Biochemist: The target is a cofilin-like protein from Haliotis, with this sequence: MASGITLDEEALDFIAKDTKGHVYKYVIFKINDKKTKICLDQIRLISDLGADCKTVEADKEEFKRLGEIVPKDNMRYIMYTYVDQTNNYQRSLIRWLGPDAKVNIRMVYASSENVIRNRLGGKLTKLMLEDEFQYPQDIFQAEDPQKKLSN

The starting minibinder is: SDLIDELPSKEELEKMVEKNPKGGTLIAYKKLAKLDKKIKKKKGIEVDEEDDEEDEEIVMKLIEKMSPKKNKKVGLELAEQYLSLLRKLNQ

In silico complex, binder last:
């Protein structure tokens, strides 16, 4: 059974828009203080990235910039569009665990991940990043990211 | 050698969660939260002890809502984080 936490209407709308194609470089979601809703935090459009953004090098730079805004004392879900080893966009769902996040928050995010994952559907590279927002080279550049995660 | 006796085995924590998912998950939470608080105090981060009761209430409500399968998954995740953090402190 789910944790009782649901996506708010704005977050649902942004997820729906991205199903038409790769619109967002990232969409950051957070659970509200009352622990009742998964809400939109921040977005970044692919159209705002400029020319030649569909390379691994440009992707790493955007990933670094995203790492500068994630909180160290909290968690986030991040829908991130990465560039794979063949220069194609792929979707990922990242659960960010800040090193100073309270433990009850860690439980809330762990128990609620299926709520957002079920709405994203499809092929989705899932991973958790903790302590440092380190570019996951071995996952994003793998031929089969799900096999890499299971090893 | 006395420090060796203070480290819980991975198998012991996992057994508690698997045998009693709700109770074991609460134990894993408490162990991780206590260790996390100790680390924050060492870093000079102020810790409010009265928040512990409010935080525990949130956790107990969540444990009660979750199925045994979900409690086992979450509890094992917390147990792994606790053991990982203990190993870092011993380095």
């Amino acid at each position: 059974m789910a944790s009782g936490i649901t996506l708010d209407e704005e977050a649902l709308d942004f997820i729906a828009k991205d199903t038409k194609g790769h619109v967002y470089k990232y969409v950051i979601f957070k659970i509200n203080d009352k622990k009742t809703k998964i809400c939109l935090d921040q977005i970044r459009l692919i159209s705002d990235l400029g020319a030649d953004c569909k390379t691994v090098e440009a992707d790493k730079e955007e990933f670094k910039r995203l790492g500068e805004i994630v909180p160290k004392d909290n968690m986030r879900y991040i829908m991130y569009t990465y560039v794979d080893q063949t220069n194609n966009y792929q979707r990922s769902l990242i659960r960010w665990l800040g090193p100073d996040a309270k433990v009850n928050i860690r439980m809330v995010y762990a128990s609620s991940e299926n709520v957002i994952r079920n709405r994203l559907g499809g092929k989705l590279t899932k991973l958790m990043l903790e302590d440092e927002f380190q570019y996951p080279q071995d996952i994003f550049q793998a031929e089969d990211p799900q096999k890499k995660l299971s090893n | 050698s006395d420090l060796i006796d203070e480290l819980p085995s991975k198998e012991e924590l996992e057994k508690m969660v698997e045998k009693n998912p709700k109770g074991g998950t609460l134990i894993a939470y408490k162990k991780l939260a206590k260790l996390d608080k100790k680390i924050k105090k060492k870093k000079g981060i102020e810790v409010d002890e009265e928040d512990d009761e409010e935080d525990e209430e949130i956790v107990m409500k969540l444990i009660e809502k979750m199925s045994p399968k979900k409690n086992k998954k979450v509890g094992l995740e917390l147990a792994e984080q606790y053991l990982s953090l203990l190993r870092k402190l011993n380095q």

Structural biologist: All the structures and binding effects here are computed, and none has been checked by experiment.

Biochemist: What happens if the binder takes isoleucine 63 to glutamine, glutamate 77 to methionine and leucine 78 to isoleucine?

Structural biologist: That is predicted to diminish binding sharply, so the starting design remains the baseline. Ile63 in helix 4 and Leu78 in helix 5 pack against the target's Met107, while Glu77 forms a salt bridge with its Arg95. The mutant has no reliable bound structure. Disturbing the hydrophobic packing and removing the charge could both contribute.

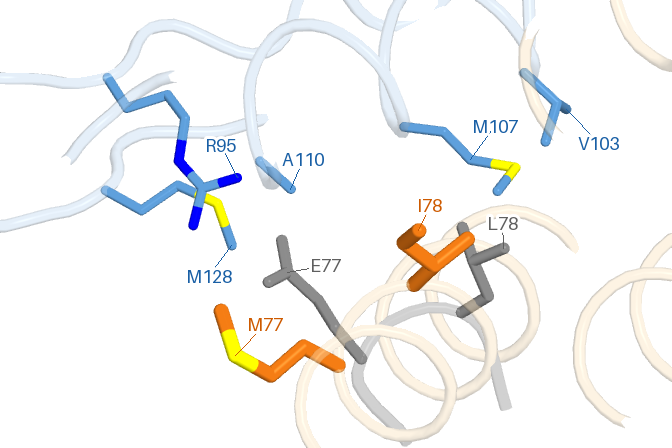
Glutamate 77 to methionine and leucine 78 to isoleucine, overlaid on the baseline pose near Arg95 and Met107, with old side chains gray, new ones orange and target residues blue. Here and below, any dashes link polar atoms that lie close in one sampled model; the discussion ignores those that don't recur across predictions.

Biochemist: What about isoleucine 63 to phenylalanine, methionine 66 to tyrosine and serine 67 to methionine?

Structural biologist: Affinity is expected to be greatly reduced. Ile63 again leaves its place against the target's Met107. In the following loop, Met66 only grazes the target's Ser111, and Ser67 makes no consistent contact. Larger side chains may crowd this region, but the mutant cannot be placed with confidence.

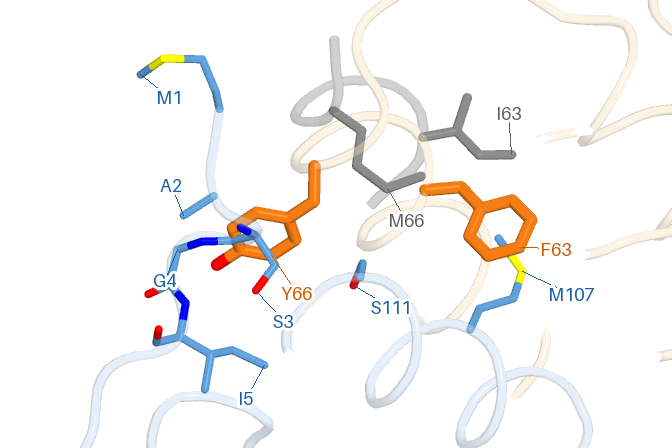
Methionine 66 to tyrosine and isoleucine 63 to phenylalanine, overlaid on the baseline pose near target Met107 and Ser111.

Biochemist: And leucine 32 to proline with glutamine 81 to threonine?

Structural biologist: The pair is predicted to diminish binding severely. Leu32 rests on the target's Val103 and Gln81 on its Arg106, whereas the mutant's pose is uncertain. Proline lacks a backbone amide hydrogen and may disrupt helix 3, while threonine has less reach than glutamine.

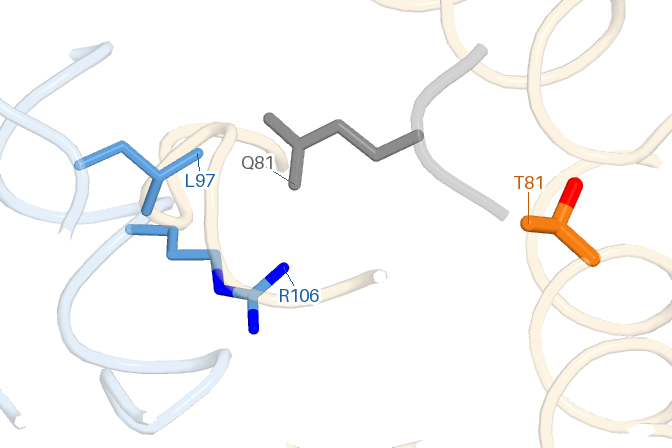
Glutamine 81 to threonine, overlaid on the baseline pose near target Leu97 and Arg106.

Biochemist: How does tyrosine 29 to arginine with leucine 62 to alanine fare?

Structural biologist: It is expected to reduce affinity substantially. Tyr29 in helix 3 covers the target's Val103, Asn104 and Met107, but arginine offers just a hydrogen bond to Asn104. Leu62 in helix 4 meets the target's Ser3, Met107, Val108 and Ser111, and alanine keeps only Ser3. Both mutations uncover hydrophobic surface, a likely cost, and salt bridges to the target's Asp100, Lys102 and Arg106 also disappear.

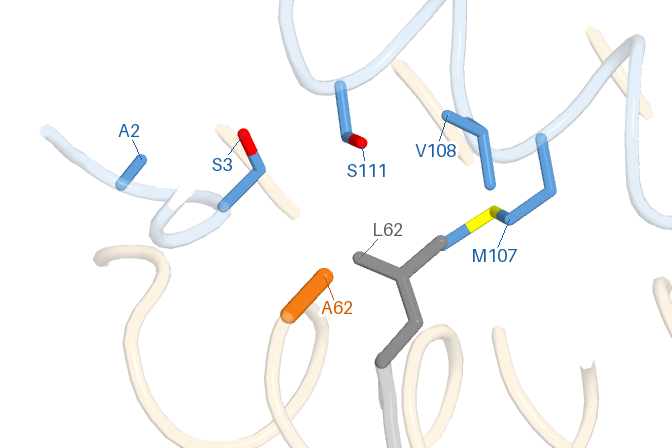
Leucine 62 to alanine beside target Ser3, Met107, Val108 and Ser111.

Biochemist: What of lysine 40 to proline and leucine 78 to methionine?

Structural biologist: Binding is predicted to diminish steeply, with no dependable pose. In the baseline, Lys40 hydrogen-bonds to the backbone of the target's Asp100, and Leu78 lies against its Met107. Proline cannot donate that bond and may distort helix 3. Methionine stays hydrophobic, but its separate effect is unknown.

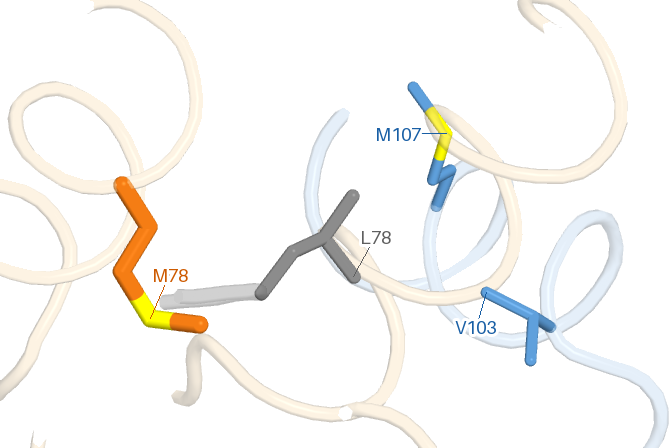
Leucine 78 to methionine, overlaid on the baseline pose near target Val103 and Met107.

Biochemist: Suppose we change valine 59 to tryptophan and lysine 65 to serine.

Structural biologist: That is expected to reduce affinity. Val59 in helix 4 fits against the target's Asn104 and Met107, yet tryptophan merely brushes Met107, suggesting that the ring fits poorly. Position 65 skims the target's N-terminus either way. Binder Asp55 gains a hydrogen bond to Asn104, but salt bridges to the target's Lys102 and Arg106 are lost.

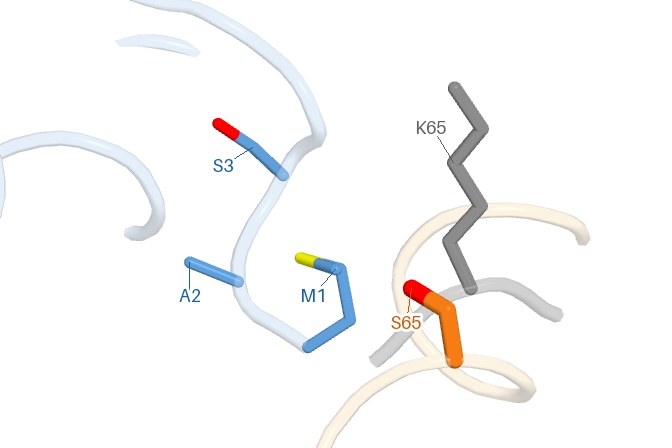
Lysine 65 to serine beside target Met1, Ala2 and Ser3.

Biochemist: What about isoleucine 4 to methionine and alanine 28 to phenylalanine?

Structural biologist: This mutant is predicted to boost binding, and it becomes the baseline. Neither position, in helices 1 and 3 respectively, touches the target consistently before or after, so their contacts don't explain the gain. An effect on the binder's own packing is possible.

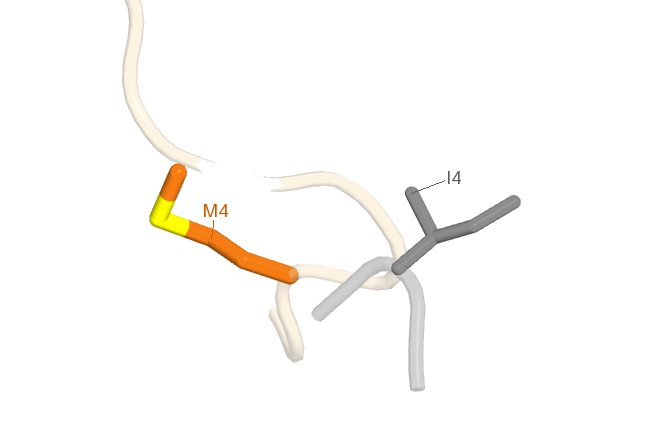
Isoleucine 4 to methionine, with the old binder overlaid on the new pose and no target residue close enough to draw.

Biochemist: From there, what do leucine 62 to isoleucine and valine 74 to alanine do?

Structural biologist: They are expected to reduce affinity greatly. In this baseline, Leu62 contacts the target's Met107 and Val108, while Val74 in helix 5 nestles against its Met107, Ala110 and Ser111. The mutant's binding mode is unresolved. Isoleucine preserves size but shifts the branching, and alanine removes two methyl groups, possibly leaving a gap.

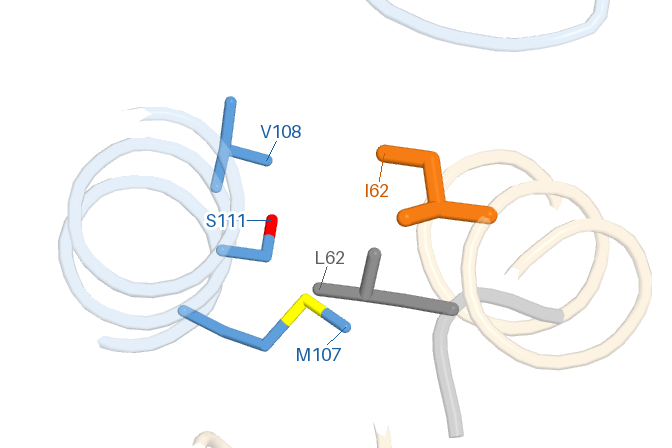
Leucine 62 to isoleucine near target Met107, Val108 and Ser111.

Biochemist: And leucine 32 to methionine with lysine 73 to isoleucine?

Structural biologist: Binding is predicted to diminish. Met32 keeps leucine's contact with the target's Val103. Ile73 removes a positive charge near the target's Arg117, which should relieve repulsion, but makes no lasting contact. The cost may lie elsewhere: despite some new packing from helix 5, binder Asp36 loses its salt bridge to Arg106, and Lys40 lets go of the target's Asp100.

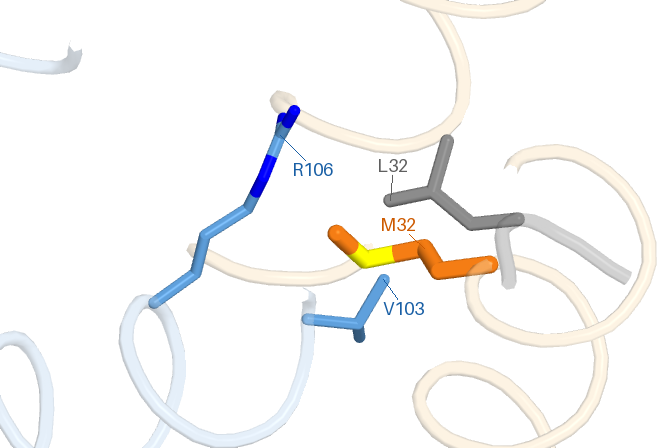
Leucine 32 to methionine beside target Val103 and Arg106.

Biochemist: What about lysine 73 to tyrosine, valine 74 to serine and glutamine 81 to histidine?

Structural biologist: A large reduction in affinity is expected, and no convincing pose emerges. The like charge near the target's Arg117 goes, but so do the valine against its Met107 and the glutamine now hydrogen-bonded to its Arg106. Both mutants that shrink Val74 fare badly, which suggests its hydrophobic bulk matters, though neither isolates it.

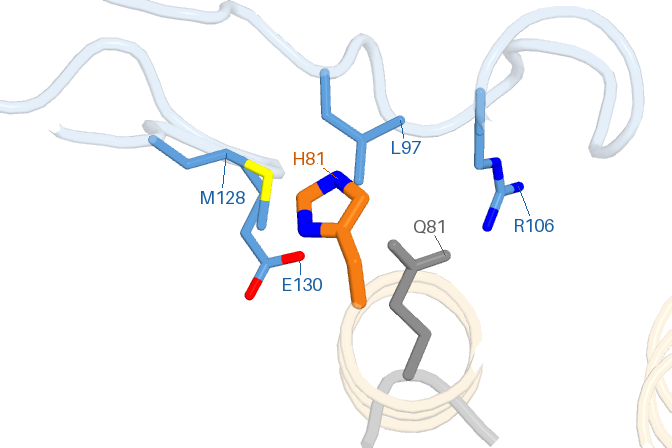
Glutamine 81 to histidine, overlaid on the baseline pose near target Leu97, Arg106, Met128 and Glu130.

Biochemist: How about methionine 16 to phenylalanine, isoleucine 63 to leucine and lysine 65 to asparagine?

Structural biologist: Together they are predicted to diminish binding. Position 16 in helix 2 stays clear of the target, Leu63 still meets its Met107, and position 65 still only brushes its N-terminus. Binder Ala33 gains contact with the target's Val103, while Lys43 loses its salt bridge to Asp100. These modest shifts offer no clear explanation.

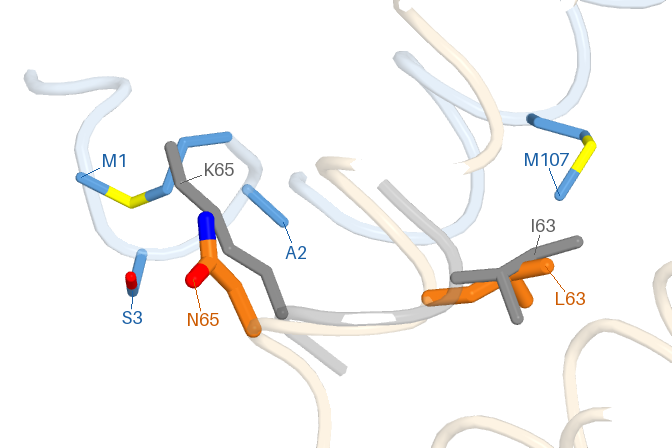
Lysine 65 to asparagine and isoleucine 63 to leucine beside target Met1, Ser3 and Met107.

Biochemist: And aspartate 51 to glutamate with leucine 62 to proline?

Structural biologist: Expect that to reduce affinity considerably. In its loop, Glu51 preserves aspartate's salt bridge to the target's Lys102. Pro62, however, gives up leucine's packing on Met107 and Val108, only grazing the target's Met107 and Ser111, and may bend helix 4. That makes proline the likelier cause. Binder Lys40 and Lys43 also release the target's Asp100.

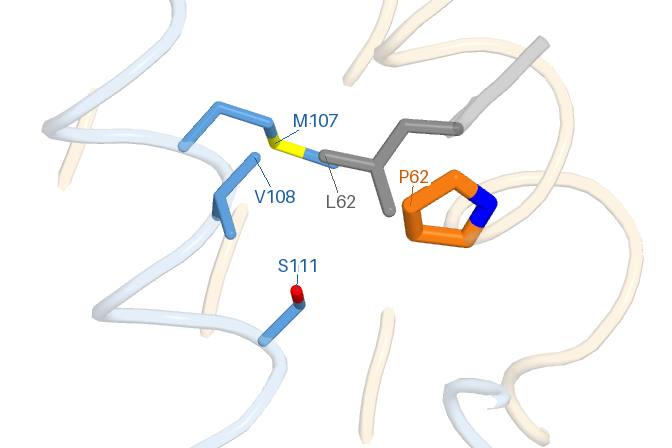
Leucine 62 to proline beside target Met107, Val108 and Ser111.

Biochemist: What follows from leucine 62 to threonine and lysine 70 to isoleucine?

Structural biologist: They are predicted to diminish binding strongly. The smaller, more polar Thr62 retains the target's Met107 but loses Val108. Ile70 in helix 5 rests on the target's Ala2 and Ser111, but cannot make lysine's hydrogen bond to the Ser111 backbone. Binder Tyr29 also slips off Met107, so both packing and polar contact appear to suffer.

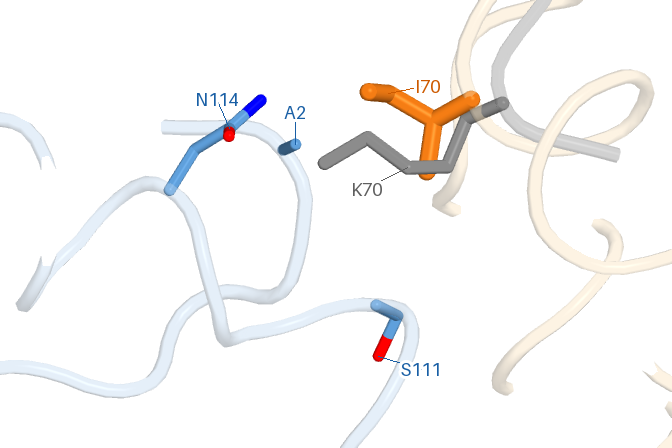
Lysine 70 to isoleucine beside target Ala2, Ser111 and Asn114.

Biochemist: What about leucine 26 to lysine, lysine 43 to leucine and leucine 62 to isoleucine?

Structural biologist: This combination is expected to enhance affinity, and all three mutations join the baseline. Position 26 in helix 3 has no regular target contact either way, and Leu43 gives up the salt bridge to the target's Asp100. Ile62 keeps the target's Val108 and trades Met107 for Ser3. Binder Leu78 gains packing on Arg106, and Gln81 on the target's Leu97 and Met128, perhaps outweighing the lost polar contacts with Asp100, Lys102 and Arg106. No single mutation can take the credit, but Ile62 is evidently tolerated here, which casts suspicion on Ala74 in the earlier pairing.

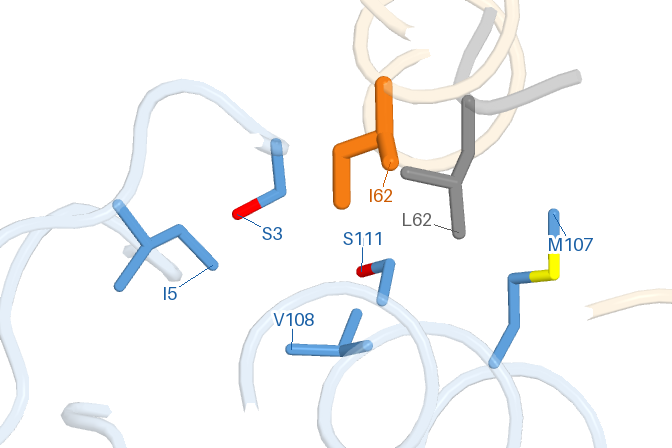
Leucine 62 to isoleucine beside target Ser3, Met107 and Val108.

Biochemist: And tyrosine 29 to tryptophan, aspartate 48 to leucine and isoleucine 62 to lysine?

Structural biologist: Binding is predicted to diminish greatly, so the baseline stands. Trp29 hydrogen-bonds to the target's Asn104 but loses tyrosine's broad packing. Lys62 brings a charge toward the target's hydrophobic Val108, probably a poor match, and makes only glancing contacts. Loop position 48 skims the target's Lys102 either way, while binder Asp55 switches its salt bridge from Lys102 to the target's Lys35.

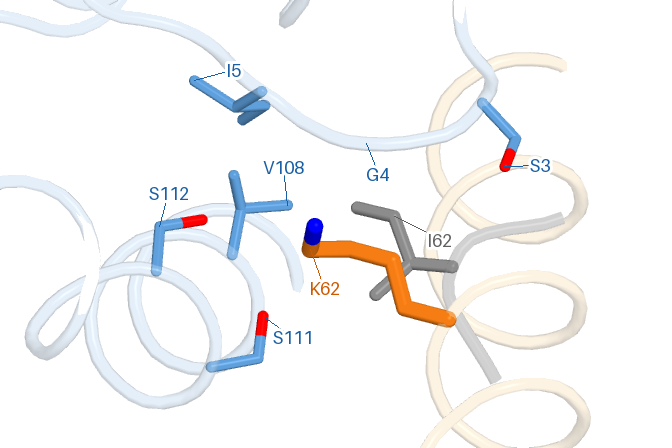
Isoleucine 62 to lysine beside target Ser3, Ile5, Val108 and Ser111.

Biochemist: Which design comes out best overall?

Structural biologist: The one carrying isoleucine 4 to methionine, leucine 26 to lysine, alanine 28 to phenylalanine, lysine 43 to leucine and leucine 62 to isoleucine. It is expected to enhance affinity greatly over the start, and its interface is modeled with confidence: SDLMDELPSKEELEKMVEKNPKGGTKIFYKKLAKLDKKIKKKLGIEVDEEDDEEDEEIVMKIIEKMSPKKNKKVGLELAEQYLSLLRKLNQ

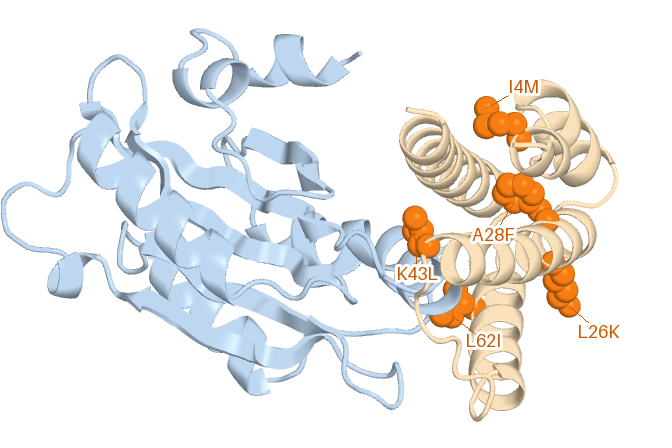
The final complex, with the target pale blue, the binder pale orange and side chains that differ from the start as orange spheres.

Biochemist: So what does this target want from a binder?

Structural biologist: The predictions favor close hydrophobic packing around the target's helical Val103, Met107 and Val108. The binder supplies tyrosine at 29, valine at 59 and 74, isoleucine at 63, leucine at 78, and leucine or isoleucine at 62.

Polar partners surround that center. Binder Asp55 pairs with the target's Lys102 and Asn104, Glu77 with Arg95, and Lys88 with Asp131. Binder Lys70 hydrogen-bonds to the target's Asn114, and Gln81 and Tyr82 to its Arg106. Not every salt bridge is needed, since the best design does without several.

Because the mutations come in groups, individual preferences remain inferences. Still, the predictions argue against prolines in the contacting helices, smaller residues at 74, small or polar ones at 62, aromatic rings at 59 or 63, and exchanging Tyr29's packing for a lone hydrogen bond.